# Substitutions in a minibinder against the Sog CHRD domain

The target is a CHRD domain of the Drosophila melanogaster dorsal-ventral patterning protein Sog.

Target sequence: NMKHYAALLTGRTSYFLKGEEMKSMYTTYNPQNVVATARFLFHKKNLYYSFYTSSRIGRPRAIQFVDDAGVILEEHQLETTLAGTLSVYQNATGKICGVWRRVPRDYKRILRDDRLHVVLLWGNKQQAELALAGKVAKYTA

Starting binder: MKIEKELEDGTLIYFEAIDMFLFLDDGEIILFRDGEIVPITIDELREKLSSLPKDSPVTVIDDDGEEIEPDEIRLRDEDGKELTIRISRN

A model of the two together, with the target as the first chain:
């Protein structure tokens, strides 16, 4: 069963996530001028993903998959991962591709039940950083 | 020296000239292009590669995340069809 999902990632989307821990995790500098889009395919226990964002904001450092309570379920570091697929972020395209392999059954349920969110992070954790977040929802044409 | 290697699951192949990523996973080829993520067959891949300019750059990243420089890429789909792509190096 192939299932397609999408997300629109904005700085305002973080206001929809529950939990004070989620709010404290994200410091965003996004005056509503930057968005990202994400597409997903869930296929044979794997969640394949791509992100498009403006090339003018640089390459994200991390992708986080979180639940409604702000708990990080999975994180992919774009600069250092040896276990995941790396994408070359080019100035002209802003494209990122990757995969979350062997998604645990409990987390598949979170995705299925519209409780999965995705976050793109730029910068470092010691300073204000751009964060874009969005809910991962079933895609319909 | 010629390197002939069957690519492992987790390998990423990027064709820059046509902005196409291929991800090898569990006997399948997953295509990422133009916001589309789908499994493809070798026949479909041949068609997409027919528009690729000669000597176009190809990036291959193995399942450990390390860029490698094979002399050729051998791809196989779930139907058992194969495609060999020879990579020219100057």
């Amino acid at each position: 069963n192939m299932k397609h999902y999408a997300a629109l990632l904005t700085g305002r989307t973080s206001y929809f996530l529950k939990g004070e821990e989620m709010k404290s995790m994200y410091t965003t500098y996004n005056p509503q001028n930057v968005v990202a889009t994400a597409r997903f395919l869930f296929h044979k226990k794997n969640l394949y993903y791509s992100f498009y964002t403006s090339s003018r904001i640089g390459r994200p450092r991390a992708i986080q998959f979180v639940d409604d309570a702000g708990v990080i379920l999975e994180e992919h570091q774009l600069e250092t991962t040896l276990a995941g697929t790396l994408s070359v972020y080019q100035n002209a395209t802003g494209k990122i591709c990757g995969v979350w392999r062997r998604v645990p059954r409990d987390y598949k349920r979170i995705l299925r039940d519209d409780r999965l969110h995705v976050v793109l992070l730029w910068g470092n954790k010691q300073q204000a950083e751009l964060a874009l977040a969005g809910k991962v929802a079933k895609y319909t044409a | 020296m010629k390197i002939e290697k069957e690519l492992e699951d987790g390998t990423l192949i990027y064709f820059e000239a046509i902005d196409m990523f291929l991800f090898l996973d569990d006997g399948e080829i997953i295509l990422f292009r133009d916001g589309e993520i789908v499994p493809i067959t070798i026949d479909e891949l041949r068609e997409k590669l027919s528009s690729l300019p000669k000597d176009s750059p190809v990036t291959v990243i193995d399942d450990d995340g390390e860029e490698i420089e094979p002399d050729e890429i051998r791809l196989r789909d779930e139907d058992g069809k194969e495609l060999t792509i020879r990579i020219s190096r100057n």

All structures and outcomes here are computational predictions, with no laboratory measurement behind them.

1. D63G removes a binder loop side chain that has no stable contact with the target. The mutant is predicted to be tolerated, and the starting binder remains the working design. G63 only grazes target A83 and G84, suggesting that the aspartate contributes little.

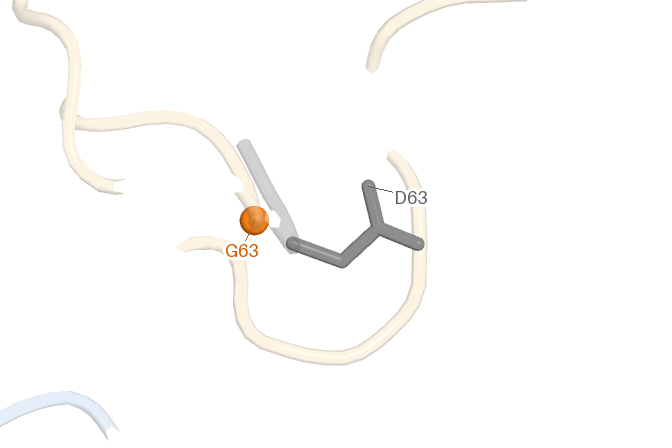
Binder D63G, with no target residue near enough to draw; close-ups show old side chains gray, new ones orange and target residues blue. These views use one predicted model apiece and draw its polar contacts as dashes; only those that persist from model to model count as bonds in the text.

2. L12Y+D25R+D26S replaces strand 2 residue D25, which hydrogen-bonds to target N46 and Y48 and salt-bridges target R101. Binder L12 has no lasting contact, and D26 brushes target K44. The combination is predicted to be severely damaging. No reliable binding mode emerges; repulsion between the new arginine and target R101 is one possible cause.

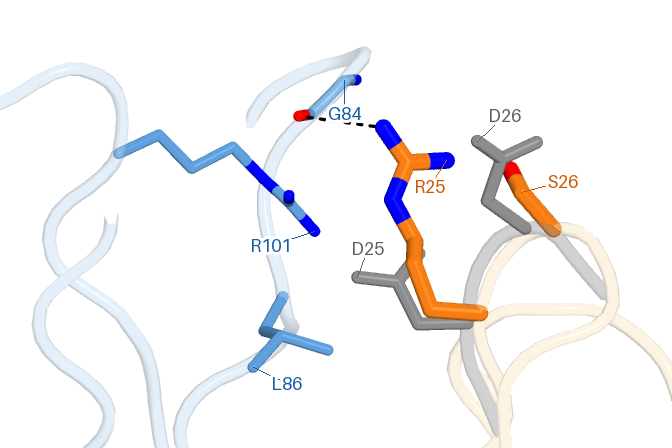
D25R+D26S with target G84, L86 and R101, the old binder overlaid on the new pose.

3. D25Q+D63K neutralizes that same partner of target R101 and reverses the charge at uninvolved loop position 63. Predicted to be advantageous, it becomes the working design. Q25 lies against target Y48 and hydrogen-bonds to R101, while K63 skims target L86. The salt bridge appears dispensable, though neither substitution can be credited alone.

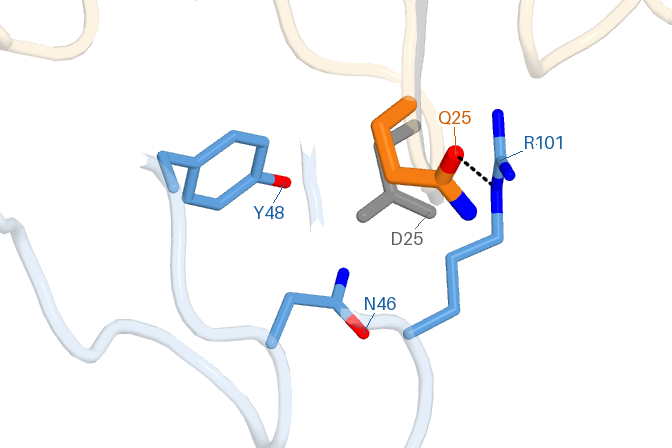
D25Q with target N46, Y48 and R101.

4. G35D adds a side chain to a loop glycine whose backbone hydrogen-bonds to target R39. It is predicted to be tolerated and is not kept. D35 retains that bond and adds packing and a salt bridge to the same arginine. Binder D19 loses its salt bridge to target K95, which may cancel the gain.

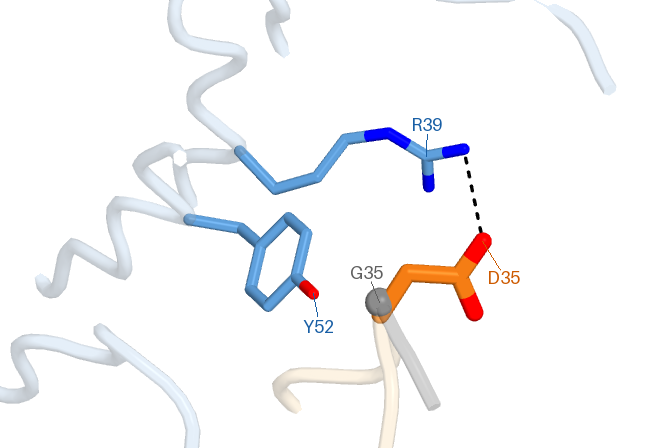
G35D with target R39 and Y52.

5. G10D+E16P+G65D changes G10 on strand 1, lightly touching target L86 and R101, and two loop residues: E16, without steady contact, and G65, grazing target L82 and L86. The prediction is strongly damaging. The binder cannot be placed with confidence, perhaps because losing glycines or adding proline strains its backbone.

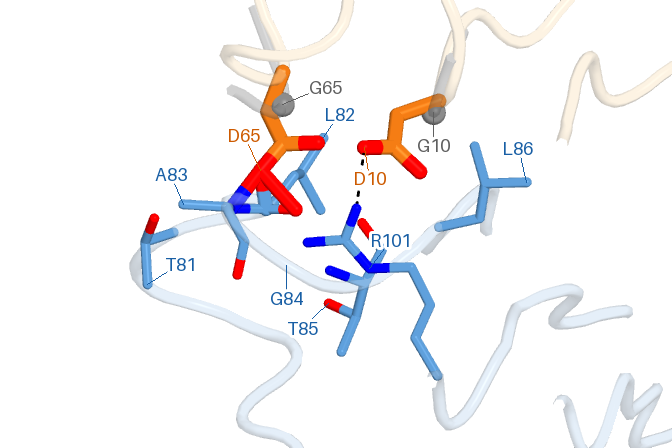
G10D+G65D with target residues T81 to L86 and R101.

6. F32N+D34L replaces a strand 3 ring resting on target Y48 and C97, and a loop aspartate with no regular partner. This mutant is predicted to be tolerated, leaving the working design unchanged. N32 still meets target C97 and hydrogen-bonds to the backbone of Y49, which may compensate for the missing ring.

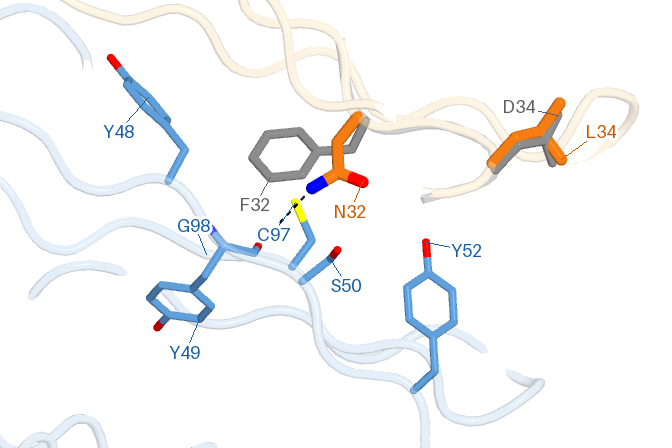
F32N+D34L with target Y48, Y49, Y52 and C97.

7. F23Y+Q25L+L31A alters F23 on strand 2, against target Y48 and V99; Q25, contacting target Y48 and R101; and L31 on strand 3, outside the interface. The set is predicted to be tolerated and is not adopted. Y23 hydrogen-bonds to the backbone of target G84, and L25 covers target Y48, V99 and R101. Nonpolar packing may stand in for the glutamine's hydrogen bond.

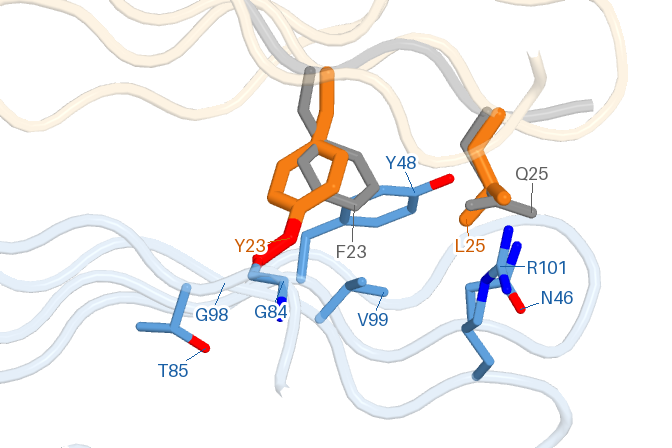
F23Y+Q25L with target Y48, G84, V99 and R101.

8. E78D shortens a loop residue salt-bridged to target K44. The shorter acid is predicted to be tolerated, with no gain to carry forward. The bridge survives, so side-chain length seems to matter little here.

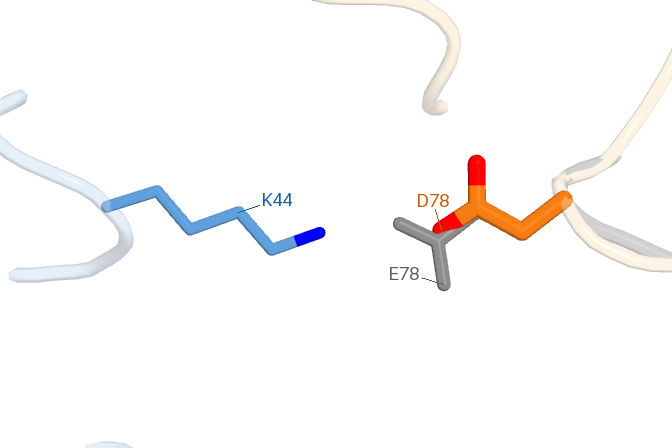
E78D with target K44.

9. E28W+F32Q+D64Q replaces E28 on strand 3, hydrogen-bonded to target H43 and salt-bridged to K44; F32, against target Y48 and C97; and loop residue D64, brushing target G84 and L86. Together they are predicted to be highly damaging, and the pose becomes uncertain. Since mutant 6 accepts an amide at 32, the loss of E28 is a plausible but unproven cause.

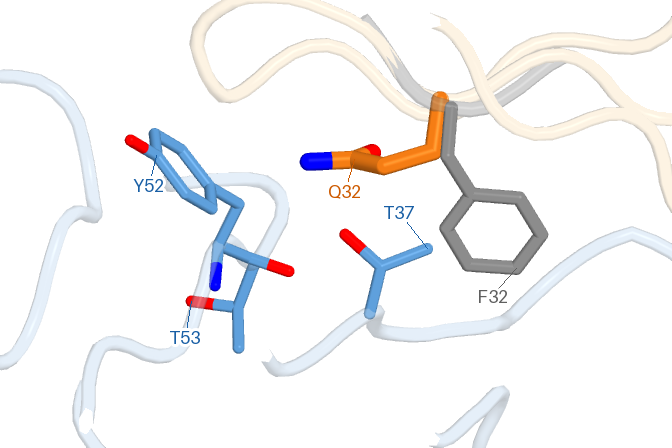
F32Q with target T37, Y52 and T53, the old binder overlaid on the new pose.

10. F21Q+Q25L changes two strand 2 residues: F21, lying on target Y89 and C97, and Q25, beside target Y48 and R101. The pair is predicted to be probably damaging. Q21 meets target V88 and hydrogen-bonds to K95, which loses its salt bridge to binder D19. L25 packs as in mutant 7, making the lost ring the likelier cost.

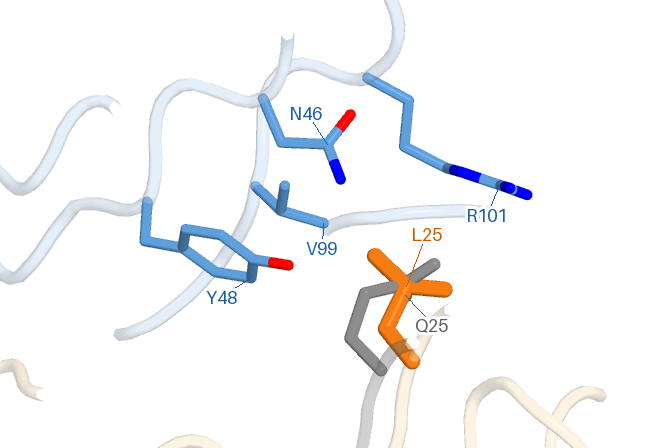
Q25L with target N46, Y48, V99 and R101.

11. F21Y+I37Y adds a hydroxyl to the ring on target Y89 and C97 and enlarges I37, a strand 4 residue nestled among target R39, F40, L41, Y48 and Y49. This is predicted to be severely damaging. There is no dependable pose to inspect. Tyrosine may be too large for the isoleucine's site, although F21Y could also contribute.

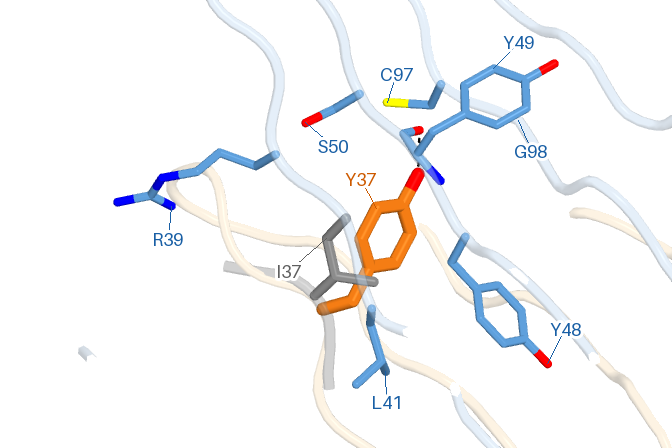
I37Y with target R39, L41, Y48 and Y49.

12. L12W+V38K+R89Q changes L12 on strand 1, against target Y89; V38 on strand 4, grazing target H4 and L41; and the binder's loop residue R89, which lacks steady contact. The mutant is predicted to be advantageous, and all three substitutions join the working design. W12 spreads over target V88, C97 and G98, and binder F21 gains packing on target K95. K38 and Q89 engage little or not at all, so tryptophan is the likeliest contributor, though it is not tested alone.

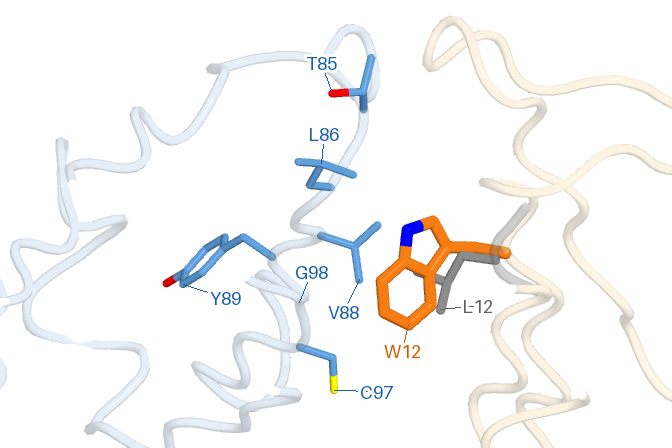
L12W with target V88, Y89, C97 and G98.

13. F23D+Q25D+E69F replaces F23, on target Y48 and V99; Q25, on target Y48 and R101; and E69, in a loop outside the interface. The result is predicted to be damaging. Both aspartates salt-bridge target R101, but position 23 leaves target V99 and binder D19 loses its bridge to target K95. Charge pairing apparently fails to repay these losses.

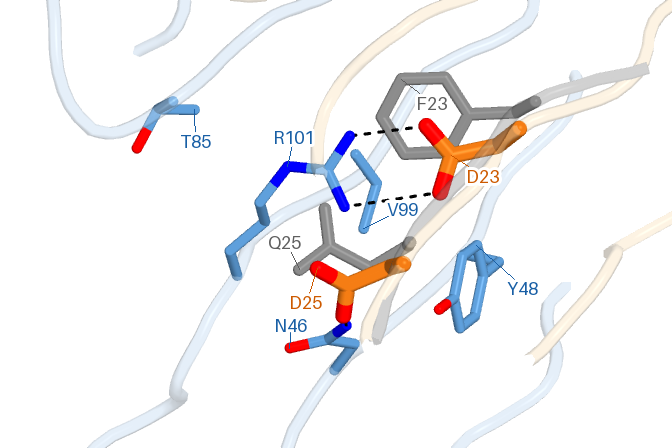
F23D+Q25D with target N46, Y48, V99 and R101.

14. F21D+D26T exchanges the ring now against target V88, Q90, K95 and C97, and a loop aspartate hydrogen-bonded to target N46. It is predicted to be very damaging, with no trustworthy placement of the binder. Burying a charge where the ring sat is probably costly, consistent with mutant 10.

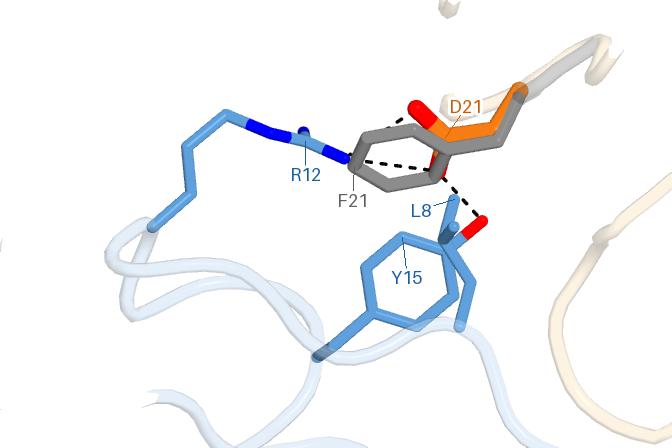
F21D with target L8, R12 and Y15, the old binder overlaid on the new pose.

15. S50K changes a serine on the binder's second helix that has no persistent target contact. Lysine is predicted to be tolerated but is not retained. It also stays out of the interface, which likely explains the neutral result.

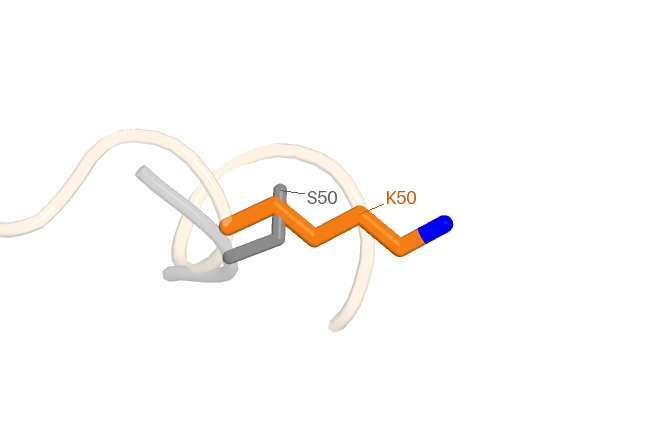
Binder S50K, with no target residue close enough to show.

16. Q25T+G65L replaces the glutamine contacting target Y48 and R101 and a loop glycine just reaching target L82. This pair is predicted to be strongly damaging. T25 keeps the packing on target Y48 and the hydrogen bond to R101, and L65 meets target T81 and S87. Binder D26 and P39 lose target N46 and H43, respectively, but the contacts hardly explain so large a drop. As in mutant 5, the loop may need glycine at 65.

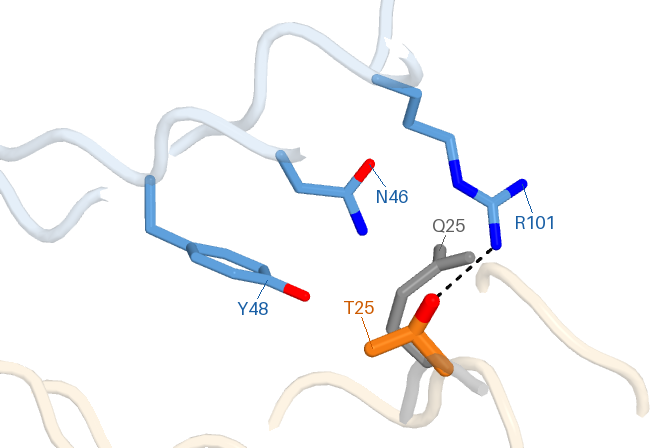
Q25T with target N46, Y48 and R101.

17. F23Y alone adds a hydroxyl to the ring against target Y48 and V99. It is predicted to be advantageous and enters the working design. Y23 keeps the same partners without a steady new hydrogen bond, so the contacts do not explain the gain. In mutant 7, the accompanying substitutions or the different background may have hidden the benefit.

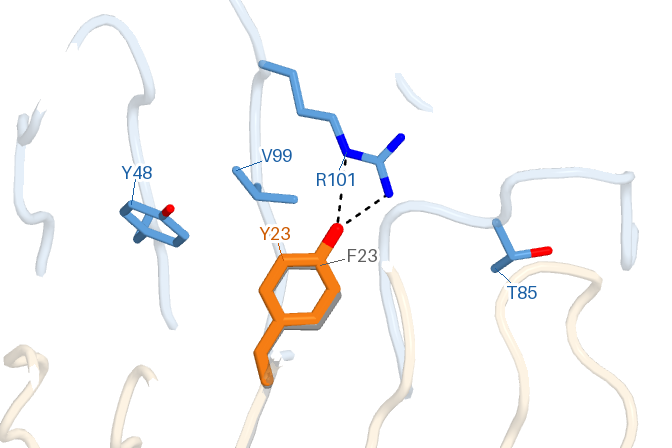
F23Y with target Y48, T85, V99 and R101.

18. W12L+D19E+F21Q changes W12, over target V88, C97 and G98; D19 on strand 2, hydrogen-bonded to target Q90 and salt-bridged to K95; and F21, against target V88, K95 and C97. The mutant is predicted to be severely damaging. L12 and Q21 still reach target V88 but not C97, and E19 scarcely meets target K95. Lost aromatic coverage and lost polar contacts probably share the cost.

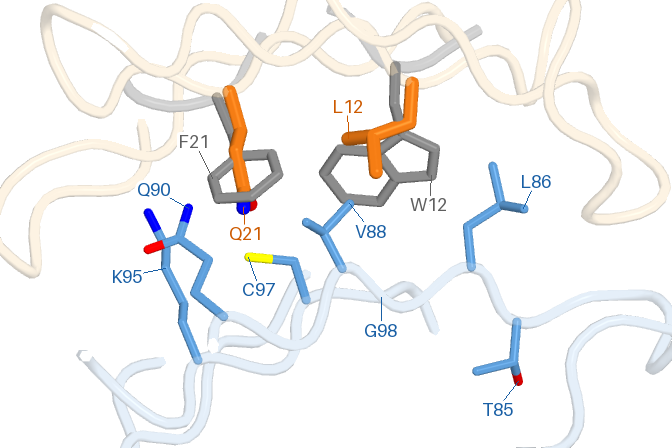
W12L+F21Q with target V88, Q90, K95, C97 and G98.

The best design is mutant 17, which carries L12W+F23Y+D25Q+V38K+D63K+R89Q. It is predicted to be far better than the starting binder, with a confidently modelled interface.

Final binder: MKIEKELEDGTWIYFEAIDMFLYLQDGEIILFRDGEIKPITIDELREKLSSLPKDSPVTVIDKDGEEIEPDEIRLRDEDGKELTIRISQN

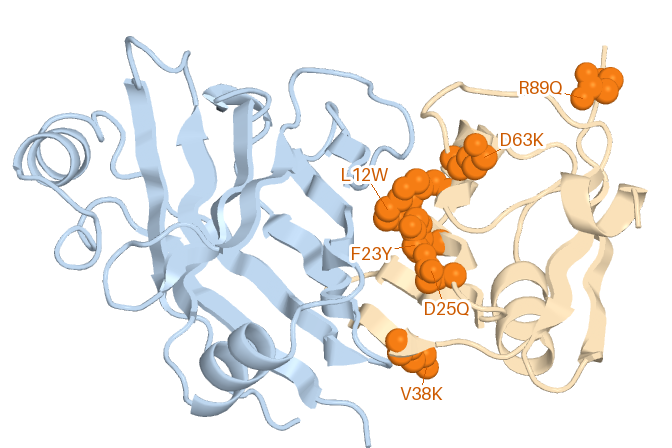
The whole final complex, target pale blue and binder pale orange, with side chains changed from the start as orange spheres.

The predictions favor a binder that lays aromatic side chains across the target's strands: tryptophan at 12 and phenylalanine at 21 over target V88 and C97, and tyrosine at 23 against target Y48 and V99. Only the tyrosine's benefit is isolated by a single substitution. Binder I30, F32 and I37 complete the packing around target Y48, with I37 also reaching target R39 to L41. Position 32 can accept asparagine, at least alongside D34L.

Around this core, the favored design pairs binder D19 with target Q90 and K95, and binder E28 with target H43 and K44. Either acid at 78 serves target K44, binder Y14 hydrogen-bonds to target Q90, and the backbone at 35 holds target R39. Position 25 needs no negative charge, and mutants adding salt bridges to target R39 or R101 bring no predicted gain.

The predictions disfavor mutants with glutamine or aspartate at 21, aspartate at 23, arginine at 25, a bulky aromatic at 28 or 37, or a replacement for G65. Each of these cautions comes from combined substitutions, so the individual causes remain inferences.